# Substitutions in a minibinder against the BON domain of Escherichia coli DolP

Target, the BON domain of outer membrane lipoprotein DolP: NDTWITTKVRSQLLTSDLVKSSNVKVTTENGEVFLMGLVTEREAKAAADIASRVSGVKRVTTAFTFIK

Starting binder: GPGYEEYELEPSEHVSIILTIKNGTLYAVIEADEDGEEDDPEAAEERFDRLMELLERAAERKGLDFIAKYNEDARKAMSEEALEKVEAFLENN

Predicted complex (target, then binder):
Amino acid sequence: NDTWITTKVRSQLLTSDLVKSSNVKVTTENGEVFLMGLVTEREAKAAADIASRVSGVKRVTTAFTFIK
Amino acid sequence: GPGYEEYELEPSEHVSIILTIKNGTLYAVIEADEDGEEDDPEAAEERFDRLMELLERAAERKGLDFIAKYNEDARKAMSEEALEKVEAFLENN
Repeated sequence: NDTWITTKVRSQLLTSDLVKSSNVKVTTENGEVFLMGLVTEREAKAAADIASRVSGVKRVTTAFTFIK
Repeated sequence: GPGYEEYELEPSEHVSIILTIKNGTLYAVIEADEDGEEDDPEAAEERFDRLMELLERAAERKGLDFIAKYNEDARKAMSEEALEKVEAFLENN
């Protein structure tokens, strides 16, 4: 269920101390999670790691623009 | 772990809610898909506003701050039955 996956990923990002979730856009299609936004490289790695650990996620694809 | 609670709710087929208590804050993440739009979306939006009030009051009773995130589909997908299920959950927790 892609809606559930999106909800869980956004919840994990929102409650994480490692990334400012408001800077991350999340979409899910057929178990594939797409992450986008303007984040640091460290935040991008954390967000991808968080999303990859969510049950039902088959793949994480990122399209971040990195900031300092 | 200590100071962390998570509750996963699917009050209707098309609406997902995750409530998380962490570090003195109640976080609510609410998502719906496009197929969940109610027949009367204005009434659904009113029910969504009541959902926000219920959650904020629940946070207040526990001495927590309140943060919510949701998509536009969620604002139009709140049925009376879904709202009642969340209300019942909050009364028992």

Every structure and binding outcome described here is a computational prediction, not a measurement.

## Mutant 1: I18N

Taken alone, I18N is predicted to bind about as tightly as the starting binder, which remains the working design. Binder I18, on strand 2, lies against target W4, T7, K8 and S11. Asparagine keeps only target S11 but hydrogen-bonds to it, while binder S16 gains a hydrogen bond to target T7. These polar contacts may offset the lost packing.

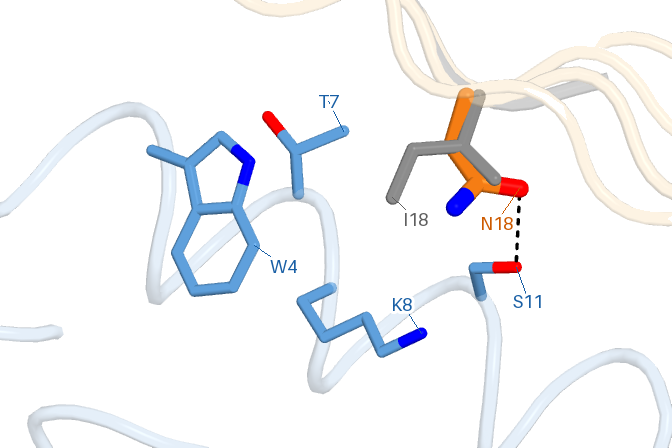
Binder I18N, with the old side chain in gray, the new one in orange, and target W4, T7, K8 and S11 in blue. Here and below, any dashes link polar atoms that lie close in one sampled model; the text follows the consensus of the predictions, so the two can differ.

## Mutant 2: I18V/K69E

The predicted effect of I18V/K69E on target engagement is a large improvement, and it becomes the working design. The smaller valine retains target T7 and S11. On strand 4, binder K69 only rests against target L14, whereas glutamate adds a salt bridge to target R10 and a hydrogen bond to target S21. Binder E31 gives up its own bridge to that arginine. Swapping a positive charge for a negative one near arginine makes chemical sense, but neither substitution is tested alone.

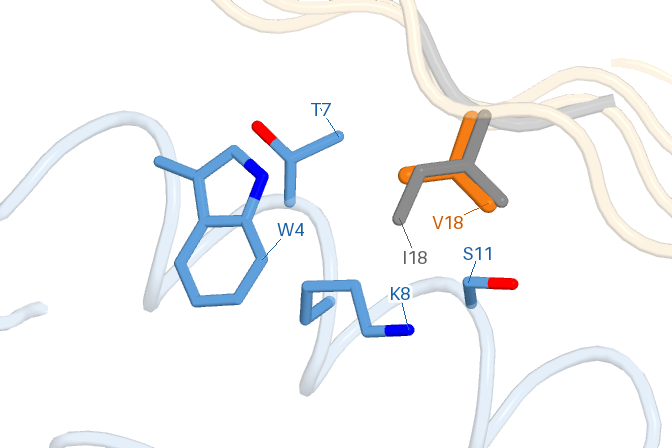
Binder I18V beside target W4, T7, K8 and S11.

## Mutant 3: A88E

In the model, A88E appears to have essentially no effect on binding, and it is not kept. Neither residue at this helix 3 position makes lasting contact with the target. Elsewhere, binder V29 slips off target L14 and binder E31 off target T6, at no evident cost.

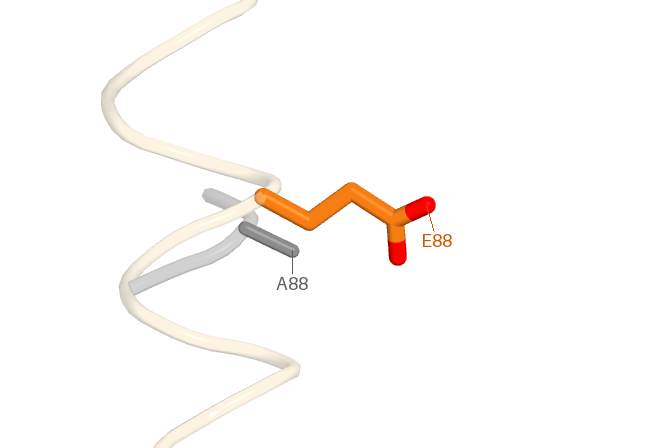
Binder A88E, with no target residue near enough to draw.

## Mutant 4: A32T

Weaker binding is computed for A32T, so the working design stands. Alanine and threonine at this strand 3 position both just graze target T3. Binder E10 gains a hydrogen bond to target W4, and binder E31 loses its packing against target T6. These small shifts do not explain the decline.

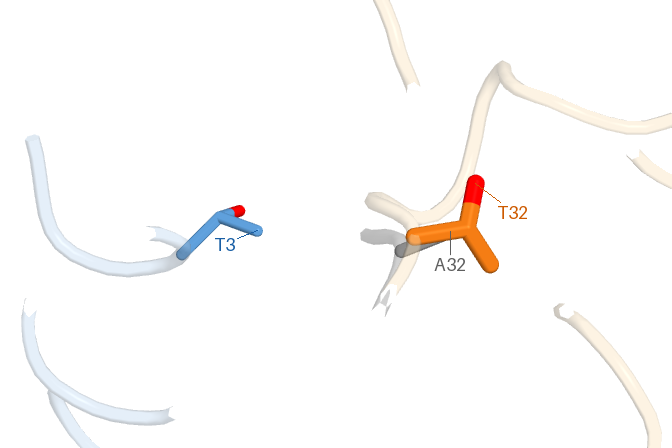
Binder A32T near target T3.

## Mutant 5: V18D

The binder with V18D is expected to match the working design, which keeps valine. Aspartate gives up target T7 but forms a salt bridge with target K8 and a hydrogen bond with target S11, while binder T20 loses its bond to that serine. As with asparagine, polar gains seem to balance the losses.

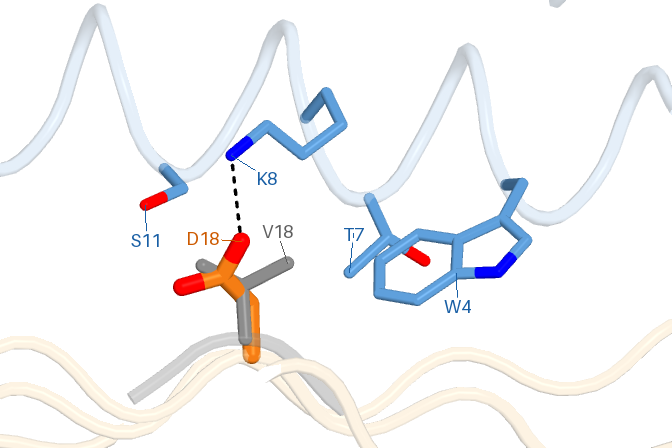
Binder V18D facing target W4, T7, K8 and S11.

## Mutant 6: A43E/R75Y

Taken as a pair, A43E/R75Y is predicted to bind about as tightly as the working design and is not adopted. The positions lie on binder helices 1 and 2 and have no persistent target contact before or after, which probably explains why their charge matters little.

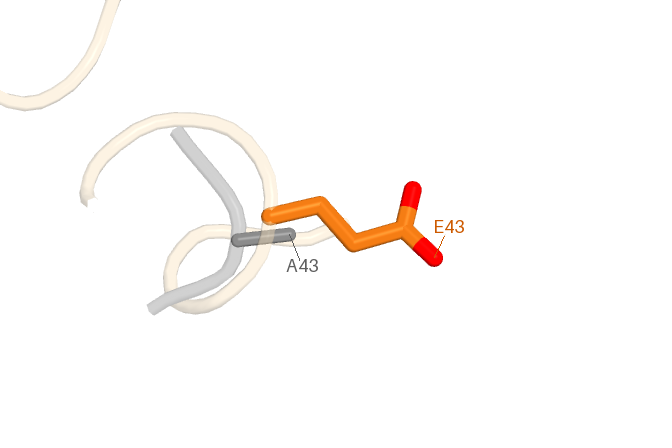
Binder A43E, with no target residue within drawing range.

## Mutant 7: D33P/A88E

The modelled effect of D33P/A88E is slightly improved engagement, and both substitutions are carried forward. Binder loop residue 33 only brushes target T3 as either aspartate or proline, and binder residue 88 stays out of steady contact. A88E alone is neutral in mutant 3, which points to the proline or the combination, but the contacts offer no reason.

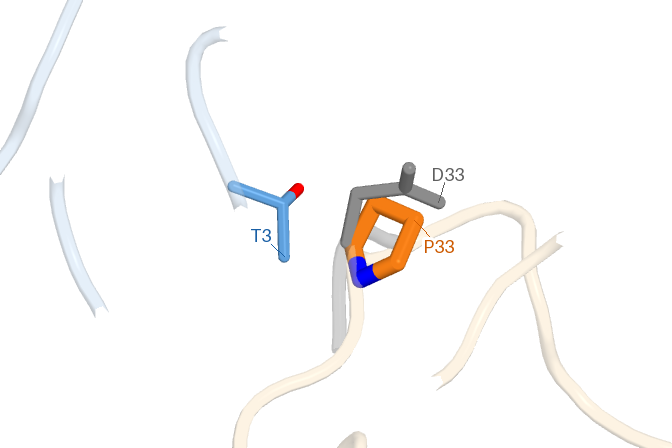
Binder D33P near target T3.

## Mutant 8: E8D/V18H

E8D/V18H appears to leave predicted binding unchanged and is set aside. Binder E8, on strand 1, lies against target W4 and K8 and forms a salt bridge with the lysine, while the shorter aspartate hardly reaches either. Histidine contacts target K8 and S11, where valine now covers target W4, T7 and S11. The salt bridge seems dispensable here, although the substitutions could be compensating for each other.

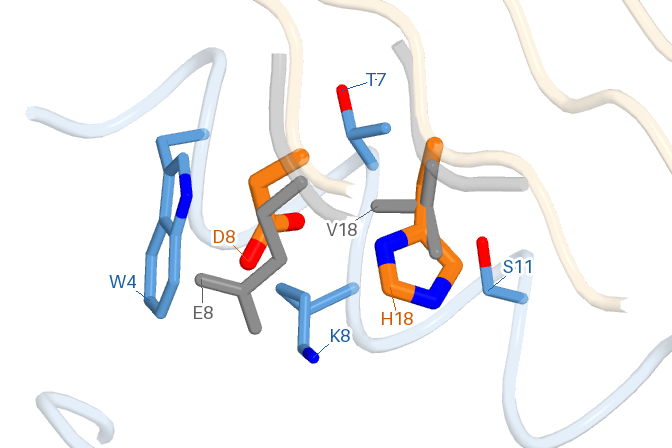
Binder V18H and E8D with target W4, T7, K8 and S11.

## Mutant 9: E8M/S16L/Y27N/V29L

Far weaker binding is computed for E8M/S16L/Y27N/V29L, and it is discarded. In the working design, binder E8 engages target W4 and K8, and binder S16 meets target W4 and T7. On strand 3, binder Y27 covers target L14 and T15, and binder V29 sits against target T7, R10, S11 and L14. The mutant cannot be placed reliably on the target, so its contacts are unknown and no single substitution can be blamed.

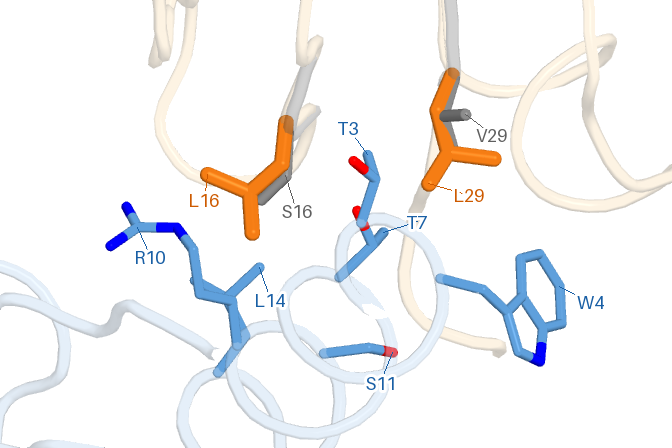
Binder V29L and S16L, with the old binder overlaid on the new pose, beside target T3, W4, T7, R10, S11 and L14.

## Mutant 10: E10Q/A32G/D65N/N71S

The binder with E10Q/A32G/D65N/N71S is predicted to slightly outbind the working design and replaces it. Binder loop residue 10 still leans on target W4, and binder residue 32 still skims target T3. Binder positions 65 and 71 make no sustained contact, and binder E69 loses its packing against target L14. Nothing in these contacts accounts for the gain.

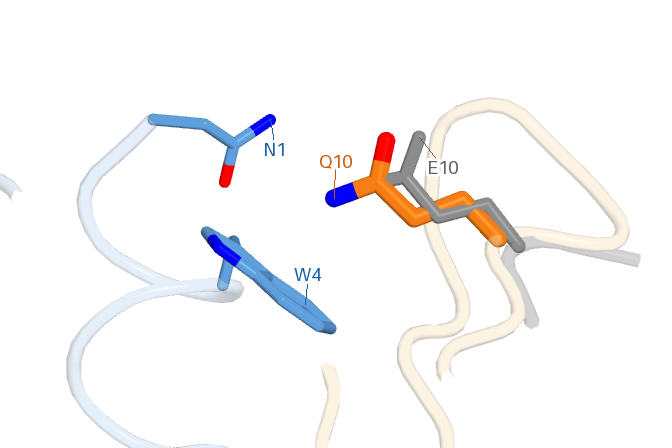
Binder E10Q beside target N1 and W4.

## Mutant 11: Y27L

Taken alone, Y27L is expected to bind far less tightly than the working design, so tyrosine stays. Its ring spans target L14 and T15, whereas leucine reaches only the former. Binder S16 also loses target W4, binder V29 loses target L14, and binder T20 loses its hydrogen bond to target S11. Hydrophobicity alone seems insufficient, and the broad ring may help seat the strands against the target helix.

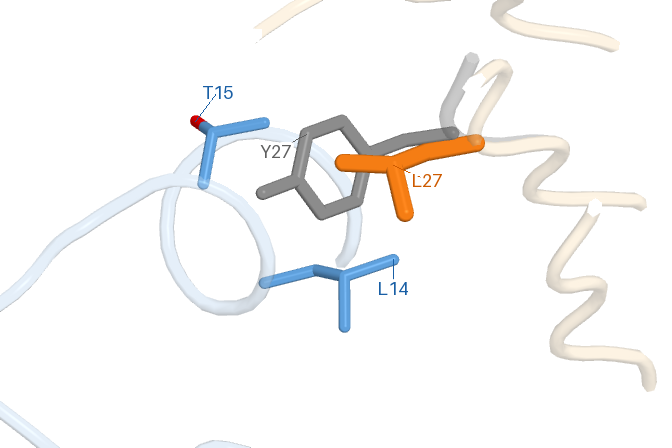
Binder Y27L against target L14 and T15.

## Mutant 12: S16R/V29L

The computed effect of S16R/V29L is reduced engagement, and neither substitution is kept. Arginine on strand 2 extends to target T3 and hydrogen-bonds to target T7, while leucine retains valine's partners. However, binder E8 loses its salt bridge to target K8, and binder V18 lifts off target W4 and T7. The added bulk may disturb the fit more than new hydrogen bonds to target W4 and Q12 can repay.

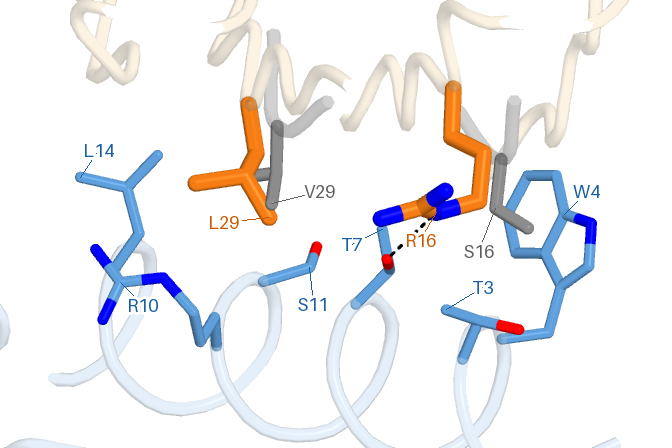
Binder V29L and S16R with target T3, W4, T7, R10, S11 and L14.

## Mutant 13: E8Y/Q10F

E8Y/Q10F appears to impair modelled binding and is dropped. Both new rings contact target W4, as their predecessors do, and tyrosine replaces the salt bridge to target K8 with packing and a hydrogen bond. Binder S16 loses contact with target W4. Crowding around the tryptophan is a possible cause, since mutant 8 loses the same bridge without penalty.

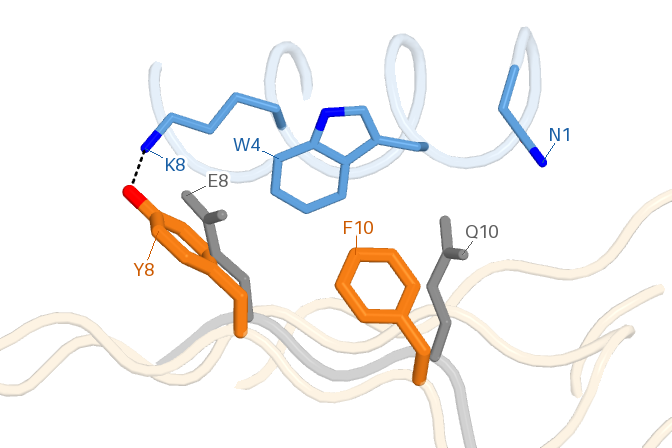
Binder E8Y and Q10F around target N1, W4 and K8.

## Mutant 14: S16M/G32Y

Weaker binding is computed for S16M/G32Y, leaving the working design unchanged. Methionine keeps target W4 but trades target T7 for T3, which the tyrosine scarcely touches. Binder E8 loses its salt bridge, binder V18 loses target W4, and binder V29 loses target T7. As in mutant 12, new hydrogen bonds to target W4 and Q12 seem not to make up for looser central packing.

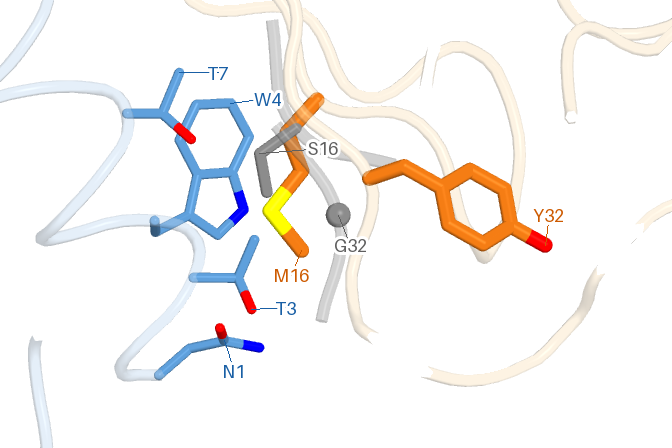
Binder S16M and G32Y near target N1, T3, W4 and T7.

## Mutant 15: Y27N

The binder with Y27N is predicted to fall far short of the working design and is rejected. Asparagine still touches target L14 and T15, but offers much less nonpolar surface than tyrosine. The hydrogen bond from binder T20 to target S11 disappears too, though mutants 5 and 8 tolerate that. Together with Y27L, this suggests that tyrosine's size and shape matter more than merely reaching these residues.

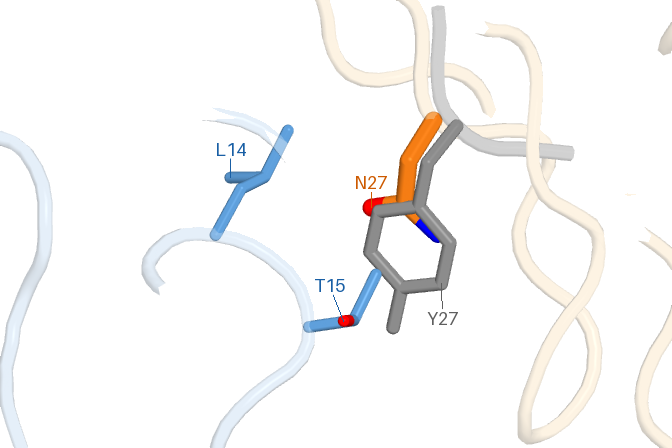
Binder Y27N against target L14 and T15.

## Mutant 16: S16F/P33T/I67M/E69D

Taken together, S16F/P33T/I67M/E69D is expected to bind about as tightly as the working design and is not carried forward. Phenylalanine keeps target W4 and T7 and adds target N1 and T3. Aspartate preserves the salt bridge to target R10 and touches target L14, but loses the bond to target S21. Binder residues 33 and 67 remain marginal. Binder E31 gains a salt bridge as binder E8 loses one, so gains and losses may cancel.

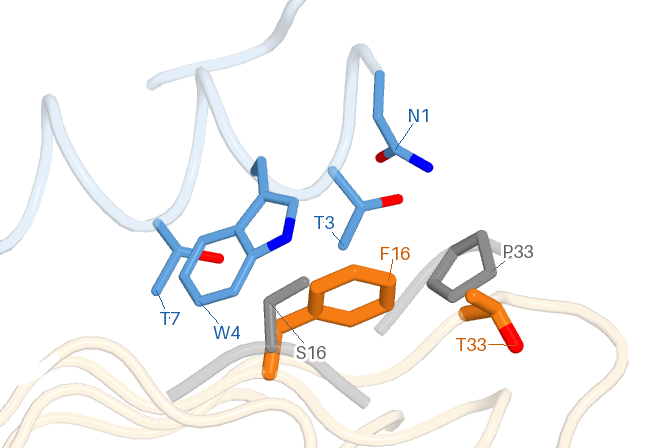
Binder S16F and P33T with target N1, T3, W4 and T7.

## Mutant 17: E5T/I17M/E37I/E81D

The predicted effect of E5T/I17M/E37I/E81D is slightly reduced engagement, so the working design stays. Binder residue 17, on strand 2, only grazes target W4 and T7 before and after, and the others have no stable contact. Hydrogen bonds form to target W4 and Q12, while binder E8 loses its salt bridge and binder V18 loses target W4. Any effect is probably indirect.

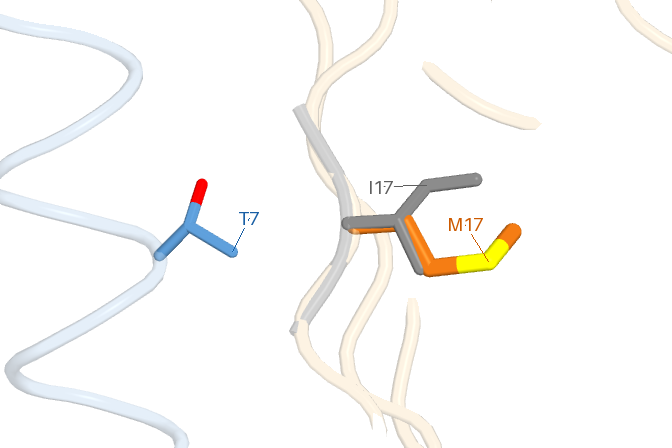
Binder I17M near target T7.

## Mutant 18: P33D

P33D appears to improve predicted binding slightly and is kept. Proline merely brushes target T3, whereas aspartate hydrogen-bonds to it, a plausible source of the gain. This restores the starting residue, which lacks that bond before mutant 7. The neighbouring binder G32 may now give the loop more freedom, but that is untested.

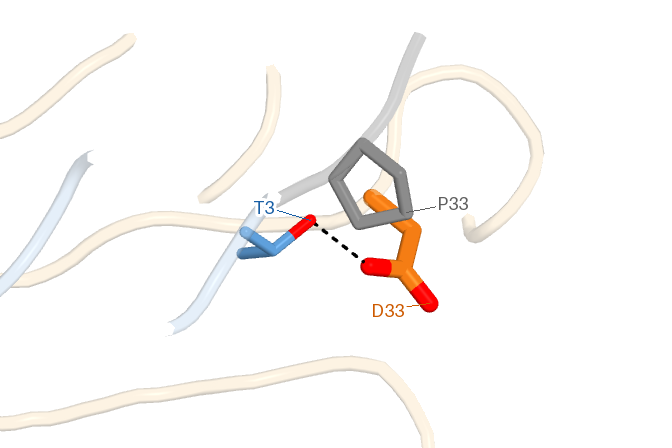
Binder P33D beside target T3.

## Final design: E10Q/I18V/A32G/D65N/K69E/N71S/A88E

The best design overall: GPGYEEYELQPSEHVSIVLTIKNGTLYAVIEGDEDGEEDDPEAAEERFDRLMELLERAAERKGLNFIAEYSEDARKAMSEEALEKVEEFLENN

It is predicted to bind far better than the starting binder, with moderate confidence in the modelled interface.

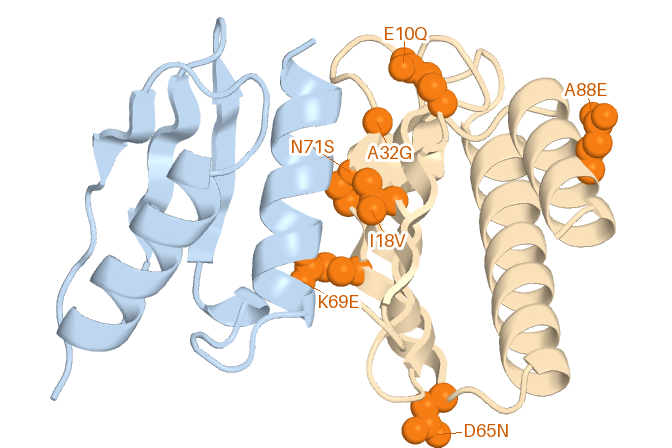
The final complex, with the target in pale blue, the binder in pale orange, and side chains that differ from the start as orange spheres.

## What this target wants from a binder

The predictions favor a face of strands laid along the target's helix from T3 to T15. The clearest preference is tyrosine at binder position 27, over target L14 and T15. They also favor an acidic residue at binder position 69, near target R10 and S21, together with valine at binder position 18, although the large gain belongs to that pair jointly. Binder position 18 also accepts polar residues that keep contact with target S11.

In the favored design, compact binder S16 and V29 fit against the helix, and binder E8 pairs with target K8. Binder T20, K22 and D33 supply hydrogen bonds to target S11, the T15 backbone and T3, respectively. The positions tested on the binder's helices seem to matter little.

The predictions argue most strongly against leucine or asparagine at binder position 27. They also disfavor threonine at binder position 32 and paired aromatics at binder positions 8 and 10. Arginine or methionine at binder position 16 is suspect, but each is seen only in combination, and a mutant with phenylalanine there holds level. Extra peripheral hydrogen bonds are not expected to help when they come at the cost of close packing on target W4 and T7.